User: The target is a DUF952 domain-containing protein from Dikarya.

Target sequence: MAEPDPLKPTYVYKLTPSTTPPPSPLPSILPVSPLDRSSGFIHLSTSLQVLNTLKFFFPSDPKVFVLRIPYSGDVEKNIRWEDPKAEVCGPRGGEGMFPHLYNGLKLGEDEVDSVRVLERDLDKEDGWEEALKNAEGWLVY

Starting nanobody, numbered sequentially along its chain: DVQLQESGGGLVQAGGSLRLSCAASGSVDSFWVMGWWRQAPGKEREFVARILFGGITDLADSVKGRFTISIDSAENTLALQMNRLKPEDTAVYYCFAFGYNLYWGQGTQVTVSS

Computed backbone of the complex, before any changes:
């Protein structure tokens, strides 16, 4: 039998600010962020990339919603692994390579299997590290 | 490998201004996030400001209205303009850049006297 690919993730994740909480129940298409709209693709993260995304994109947010998306089917087929500005394509799971979803900016109930809120103490340097510890079993590669 | 070098720190009176610069060995336009964190004596490192590609900025509440972050493509630097400085702004200021990897500068001291 072929060995499992250790760089193939089980899930990829979308992080959204608490100022635009995802509706419950999720619609078929969530509102598109200005960044995703200008990029032409949906910016996603692996579980290993979530901490740095929180620290450097959401440093002032007291909470962030994390949408968990199975890495399979149409999602997997439409993901390109690229540097953050989509100037270089690289190997799946490679250092500095982020999953970008090129599916016409569609993200909603068909893609997302679970939603979780992460809350942090803004007064603590390691506030996001603490928040992620509480999501340890949910935030799977 | 990217190297970051801060400059522009120093001693300033309360109410004064300083402009910090961060030079990168690669193009500043190649990163999707650049910014500043700071660490005061005996305190944890805290966020100050960051700028995304496309110019979208975020600043800590404690510095909003006083500090401005920008990229100067002609000088190939990230800048932090600090106005109306207070003694509580005294800290070592660290530049960061996030692209393929996360890169940090070695820091520059800012001291605000009352």
């Amino acid at each position: 039998m072929a060995e499992p690919d250790p760089l193939k993730p089980t899930y990829v994740y979308k992080l959204t600010p608490s100022t635009t909480p995802p509706p419950s129940p999720l619609p078929s298409i969530l509102p598109v962020s200005p960044l995703d709209r200008s990029s032409g693709f949906i910016h996603l993260s692996t579980s290993l990339q979530v901490l740095n995304t929180l620290k450097f994109f959401f440093p002032s947010d007291p909470k962030v919603f994390v949408l968990r998306i199975p890495y399979s089917g149409d999602v997997e087929k439409n993901i390109r692994w690229e540097d953050p500005k989509a100037e270089v394509c690289g190997p799946r799971g490679g250092e500095g390579m982020f999953p970008h979803l090129y599916n016409g900016l569609k993200l909603g109930e068909d893609e997302v299997d679970s939603v979780r809120v992460l809350e942090r103490d803004l007064d603590k340097e390691d506030g996001w590290e603490e928040a992620l510890k509480n999501a340890e079993g949910w935030l799977v590669y | 490998d990217v190297q970051l070098q801060e400059s522009g720190g120093g001693l300033v009176q309360a109410g004064g201004s300083l402009r910090l610069s961060c030079a990168a060995s690669g193009s500043v336009d190649s990163f999707w996030v650049m910014g500043w964190w700071r660490q005061a004596p005996g305190k944890e490192r805290e966020f100050v400001a960051r700028i995304l590609f496309g110019g979208i900025t975020d600043l800590a509440d404690s510095v909003k209205g006083r500090f401005t972050i920008s990229i100067d493509s002609a000088e190939n630097t990230l800048a932090l303009q600090m106005n109306r400085l207070k003694p509580e702004d005294t800290a070592v200021y660290y530049c960061f850049a996030f692209g393929y990897n996360l890169y940090w500068g070695q820091g520059t001291q800012v001291t605000v006297s009352s």

Advisor: All structures and outcomes here are predictions, with no binding measurements behind them.

User: The first trial is Tyr100→Arg in the binder's CDR3, where the tyrosine rests against the target's Asp83, Val88 and Met97. What happens?

Advisor: Predicted affinity increases, making this the running best. Arg100 keeps only the Asp83 contact, while the binder's Phe98 gains the target's Phe56. A flexible, polar side chain may suit this acidic loop better than a ring.

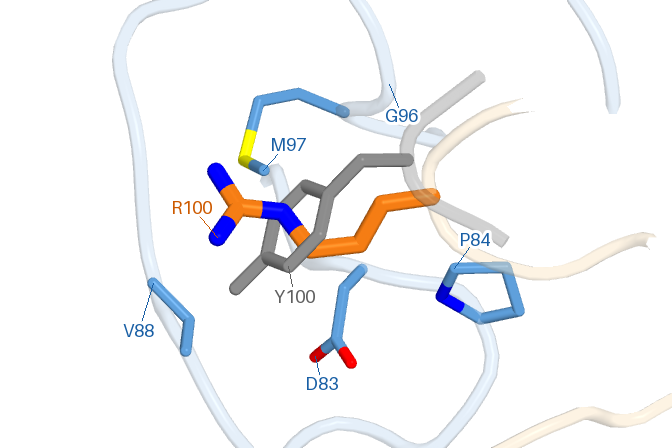
Tyr100→Arg near Asp83, Val88 and Met97, with the old side chain gray, the new one orange and target residues blue. In every panel, a dashed line is a polar contact in that particular model; a bond that most other predictions lack is treated as absent in the text.

User: What about Trp32→Gln in CDR1? The tryptophan contacts the target's His43, Phe57 and Pro84.

Advisor: Predicted affinity decreases sharply, so Trp32 stays. The variant has no reliable docked position. Glutamine probably cannot replace the broad ring surface that spans these residues.

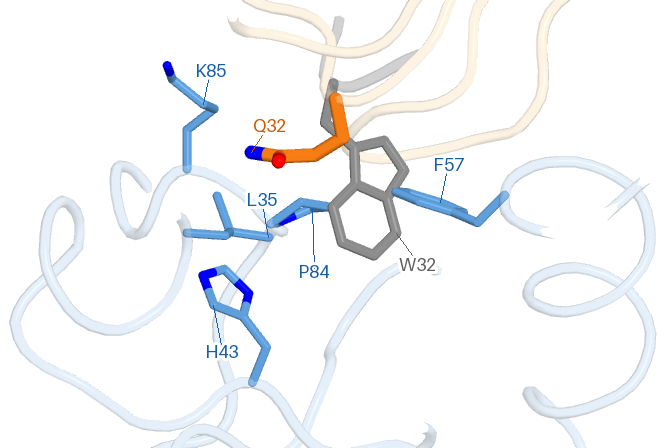
Trp32→Gln near the target's His43, Phe57 and Pro84.

User: Leu102 in CDR3 leans on the target's Phe56. How does Leu102→Val fare?

Advisor: The edit increases predicted affinity and is kept. Val102 touches the target's Asn52 as well as Phe56, and the binder's Trp32 reaches the target's Leu35. The shorter side chain may let the loop settle closer.

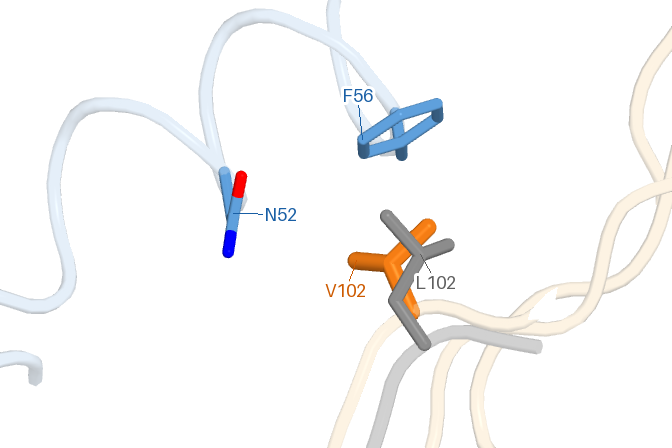
Leu102→Val beside the target's Asn52 and Phe56.

User: Asp29 in CDR1 hydrogen-bonds through its backbone to the target's Lys85. What does Asp29→Gln do?

Advisor: Predicted affinity holds steady, and the running best keeps Asp29. Gln29 makes the same backbone bond, which probably explains why the side chain matters little.

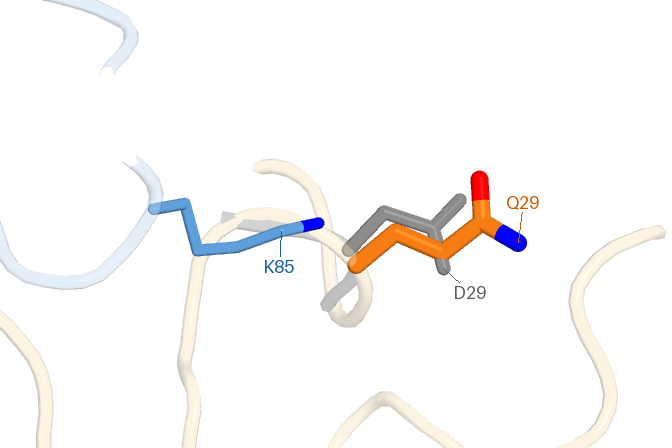
Asp29→Gln beside the target's Lys85.

User: Next is Phe98→Val in CDR3. This binder ring sits against the target's Asn52, Phe56 and Phe98.

Advisor: There is a large decrease in predicted affinity, and the edit is dropped. Val98 reaches only Phe56, and the binder's Val102 loses the target's Asn52. Valine seems too small to fill this aromatic patch.

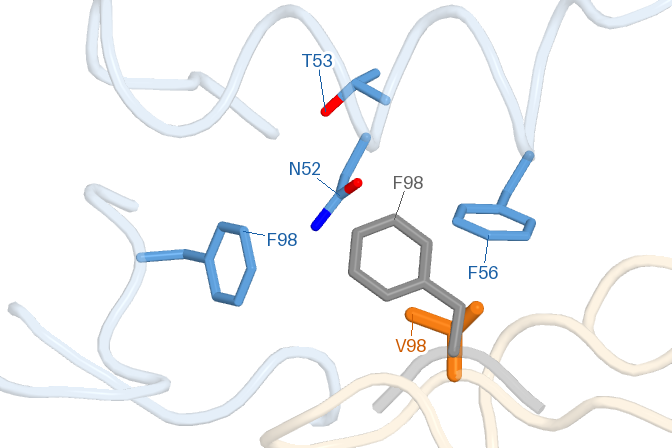
Phe98→Val among the target's Asn52, Phe56 and Phe98.

User: Gly54 in CDR2 has no lasting contact with the target. And with Gly54→Asn?

Advisor: Predicted affinity increases, so Asn54 joins the running best. It only grazes the target's Pro34, Leu35 and Ser38, while the binder's neighboring Phe53 gains Leu35. Asparagine may help position CDR2 against this helix.

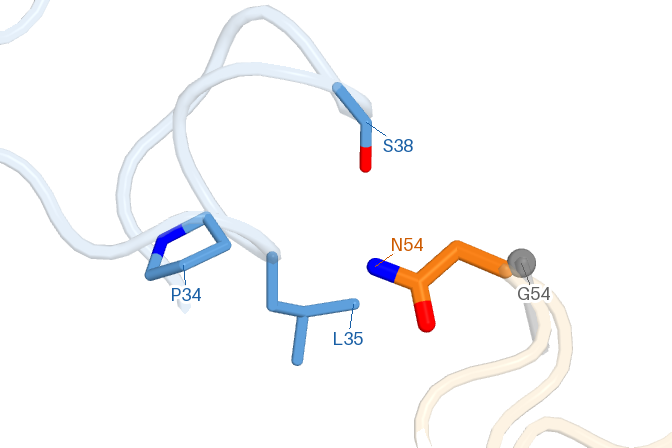
Gly54→Asn near the target's Pro34, Leu35 and Ser38.

User: How does Trp32→Gln do on this background, where the tryptophan touches the target's Leu35, His43, Phe57 and Pro84?

Advisor: Predicted affinity decreases, though less steeply than before, and Trp32 remains. Gln32 keeps Phe57 and Pro84 but loses Leu35 and His43, again suggesting that the site needs a large ring.

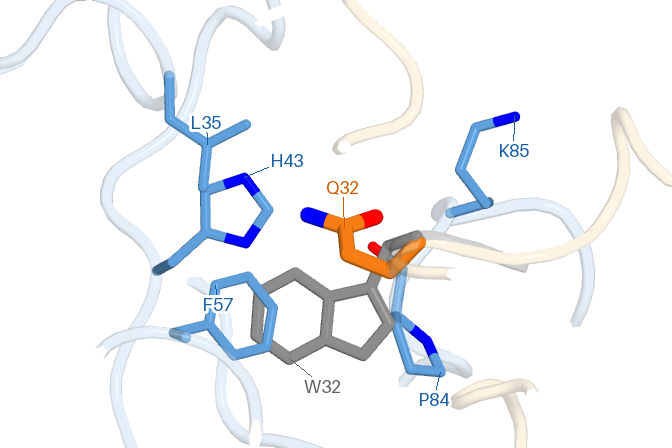
Trp32→Gln near the target's Leu35, His43, Phe57 and Pro84.

User: Phe98→Tyr adds a hydroxyl to the binder ring that meets the target's Asn52, Phe56 and Phe98. What follows?

Advisor: It decreases predicted affinity and is set aside. Tyr98 keeps those partners and adds the target's Phe57, while the binder's Val102 loses the target's Asn52. The hydroxyl may be awkward to bury, but the contacts give no clear explanation.

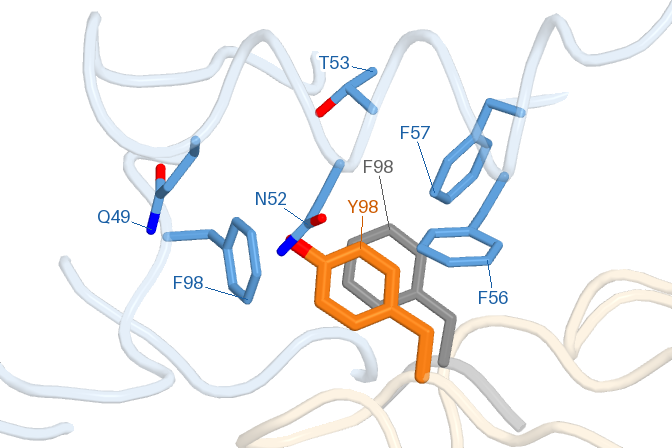
Phe98→Tyr among the target's Asn52, Phe56, Phe57 and Phe98.

User: Now take Phe98→Val with Val102→Phe. Both original residues touch the target's Asn52 and Phe56, and the ring also meets the target's Phe98.

Advisor: Predicted affinity decreases steeply, and neither edit is kept. No dependable binding arrangement emerges. Val98 was already costly alone, and a ring at 102 apparently cannot compensate.

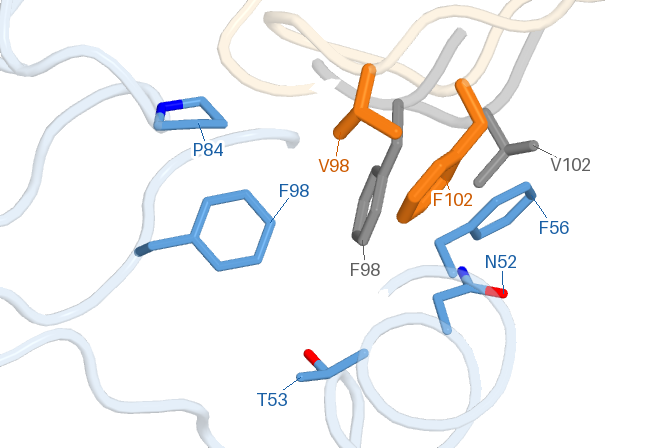
Phe98→Val and Val102→Phe near the target's Asn52, Phe56 and Phe98.

User: What about Phe96→Ile with Val102→Leu? Both CDR3 residues contact the target's Phe56, and Val102 also touches its Asn52.

Advisor: Predicted affinity is essentially unchanged, so the running best stands. Both new side chains still lie against Phe56, though Leu102 misses Asn52. These positions seem to tolerate other hydrophobic shapes, unless the two effects cancel.

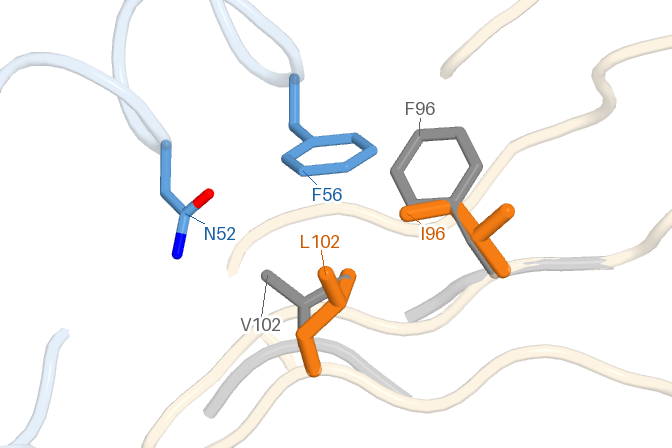
Phe96→Ile and Val102→Leu near the target's Asn52 and Phe56.

User: Consider Asp29→Tyr with Phe98→Ser. The aspartate's backbone bonds to the target's Lys85, and the ring meets the target's Asn52, Phe56 and Phe98.

Advisor: The pair greatly decreases predicted affinity and is discarded. The binder's placement becomes uncertain. Losing the ring at 98 is the likelier cause, given the valine result, but neither edit is isolated.

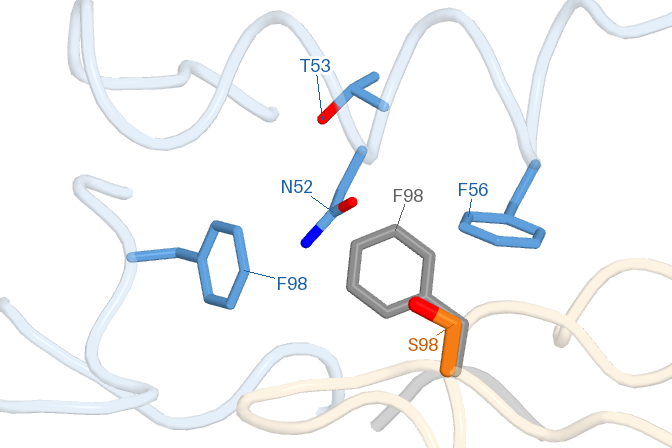
Phe98→Ser, laid onto the earlier design's pose, near the target's Asn52, Phe56 and Phe98.

User: The next trial pairs Phe98→Tyr with Gly99→Arg. The ring contacts the target's Asn52, Phe56 and Phe98, while the glycine brushes the target's Pro84 and Phe98.

Advisor: Predicted affinity increases, and both edits enter the running best. Tyr98 touches the target's Asn52, Phe56 and Phe57. The binder's Trp32 trades the target's Phe57 for its Lys85, Gly96 and Phe98. Since Tyr98 alone was unfavorable, Arg99 makes the difference in this pairing. It has no persistent target contact, so it may act by reshaping CDR3.

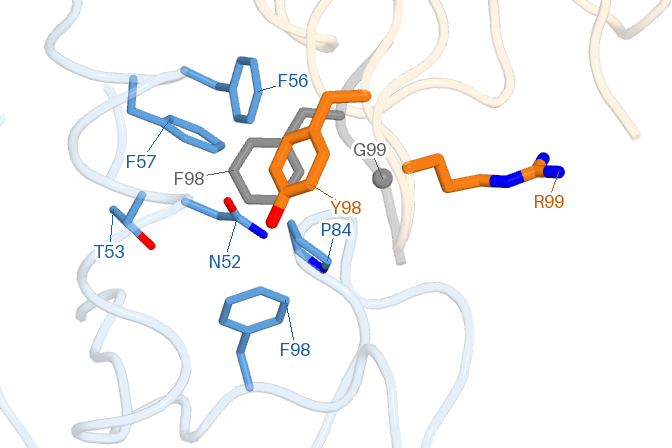
Phe98→Tyr and Gly99→Arg near the target's Asn52, Phe56, Phe57, Pro84 and Phe98.

User: In CDR2, Leu52 touches the target's Phe57, and Ile56 its Pro34 and Leu35. What comes of Leu52→Ile with Ile56→Glu?

Advisor: Together they increase predicted affinity, and both are carried forward. Ile52 spans the target's Leu35 and Phe57, while Glu56 only skims Pro34 and Leu35. The binder's Phe53 gains Phe57, and its Asn54 settles against Leu35 but gives up a hydrogen bond to the target's Ser38. Closer hydrophobic packing may be responsible, though neither edit can be credited alone.

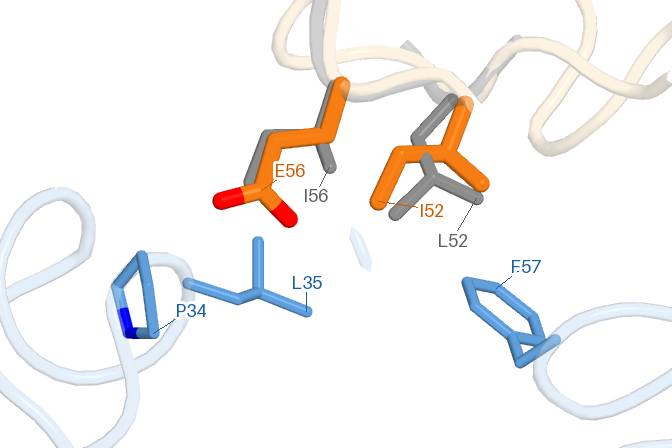
Leu52→Ile and Ile56→Glu near the target's Pro34, Leu35 and Phe57.

User: And Leu59→Ile with Arg100→Glu? Leu59 in CDR2 grazes the target's Ser60, and Arg100 now lies against the target's Glu95.

Advisor: No real change in predicted affinity results, and neither is adopted. Ile59 makes no steady contact. Glu100 touches the target's Gly96 and sits near the like-charged Glu95, suggesting that positive charge at 100 is not essential.

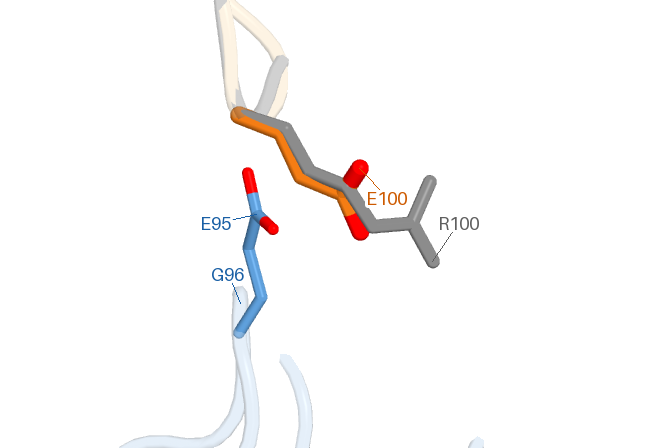
Arg100→Glu near the target's Glu95 and Gly96.

User: What does Tyr98→Glu do? The tyrosine is nestled against the target's Asn52, Phe56 and Phe57.

Advisor: Predicted affinity decreases markedly, so Tyr98 stays. Glu98 hardly reaches the target's Phe56 and Phe98, and the binder's Val33 and Phe53 also lose contacts. A carboxylate is probably a poor replacement for a ring among phenylalanines.

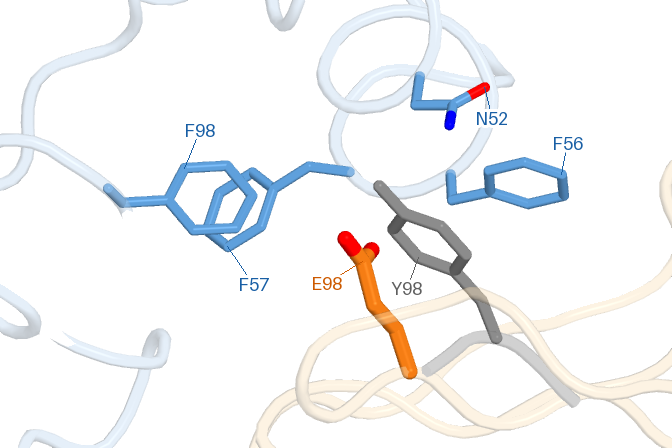
Tyr98→Glu among the target's Asn52, Phe56, Phe57 and Phe98.

User: How about Ile52→Phe with Leu59→Arg? Ile52 contacts the target's Leu35 and Phe57, and Leu59 brushes its Ser60.

Advisor: A large decrease in predicted affinity rules out the pair. Phe52 keeps only Phe57, and Arg59 still just brushes Ser60. The binder's Phe53 and Asn54 both lose Leu35, and Phe53 also loses Phe57. The bulkier ring may push CDR2 away, though Arg59 could contribute.

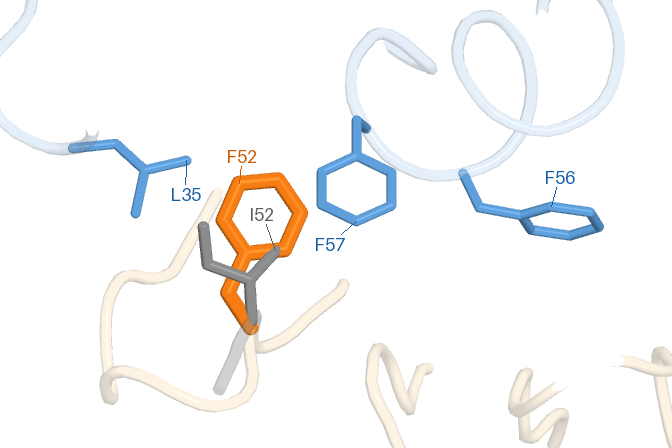
Ile52→Phe near the target's Leu35, Phe56 and Phe57.

User: Then there is Asn54→Glu with Tyr98→Arg. Asn54 rests on the target's Leu35, and Tyr98 on its Asn52, Phe56 and Phe57.

Advisor: Predicted affinity decreases sharply, leaving the running best as it is. The variant finds no convincing position on the target. Replacing the ring at 98 with a charge probably hurts again, but Glu54 may share the blame.

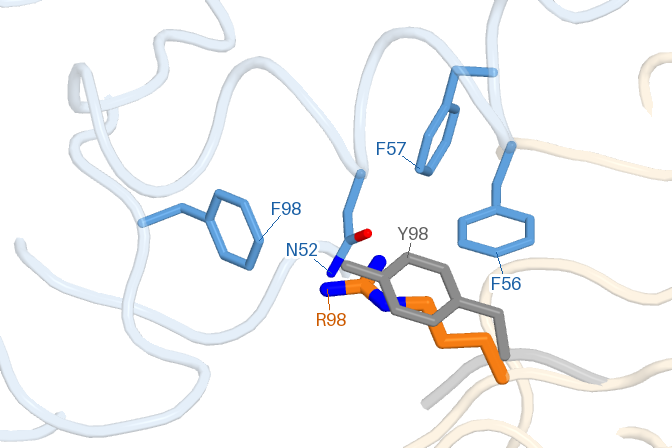
Tyr98→Arg, laid onto the earlier design's pose, near the target's Asn52, Phe56, Phe57 and Phe98.

User: Which design is best overall?

Advisor: It is the one carrying Leu52→Ile, Gly54→Asn, Ile56→Glu, Phe98→Tyr, Gly99→Arg, Tyr100→Arg and Leu102→Val. Its predicted affinity is far above that of the start, and its interface is modelled with confidence.

Final sequence: DVQLQESGGGLVQAGGSLRLSCAASGSVDSFWVMGWWRQAPGKEREFVARIIFNGETDLADSVKGRFTISIDSAENTLALQMNRLKPEDTAVYYCFAYRRNVYWGQGTQVTVSS

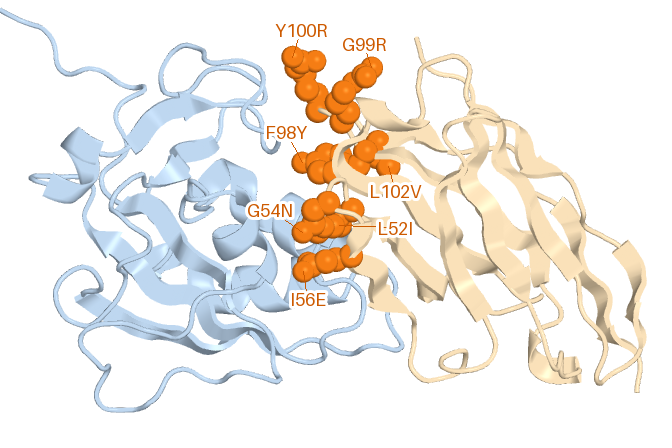
The final complex, with the target pale blue, the binder pale orange and side chains that differ from the start as orange spheres.

User: What does this target want from a binder?

Advisor: The predictions favor hydrophobic cover for the target's Phe56 and Phe57, extending to its Leu35 and Pro84. Binder position 98 needs an aromatic ring, either phenylalanine or, with Arg99 beside it, tyrosine. Position 32 favors tryptophan, which reaches the target's Pro84 loop.

Around these, the predictions favor compact valine at 102, a hydrophobic residue at 96, and a CDR2 in which Ile52, Phe53 and Asn54 gather on the target's Leu35, accompanied by Glu56. Position 100 prefers arginine to tyrosine but appears tolerant of charge. The binder's Arg50 and Asp58 hydrogen-bond to the target's Phe57 backbone and Ser60 respectively, and its Arg45 forms a salt bridge with the target's Glu125, though no trial tests these.

The predictions argue against small or charged residues at 98, glutamine at 32 and, less certainly, a bulky ring at 52.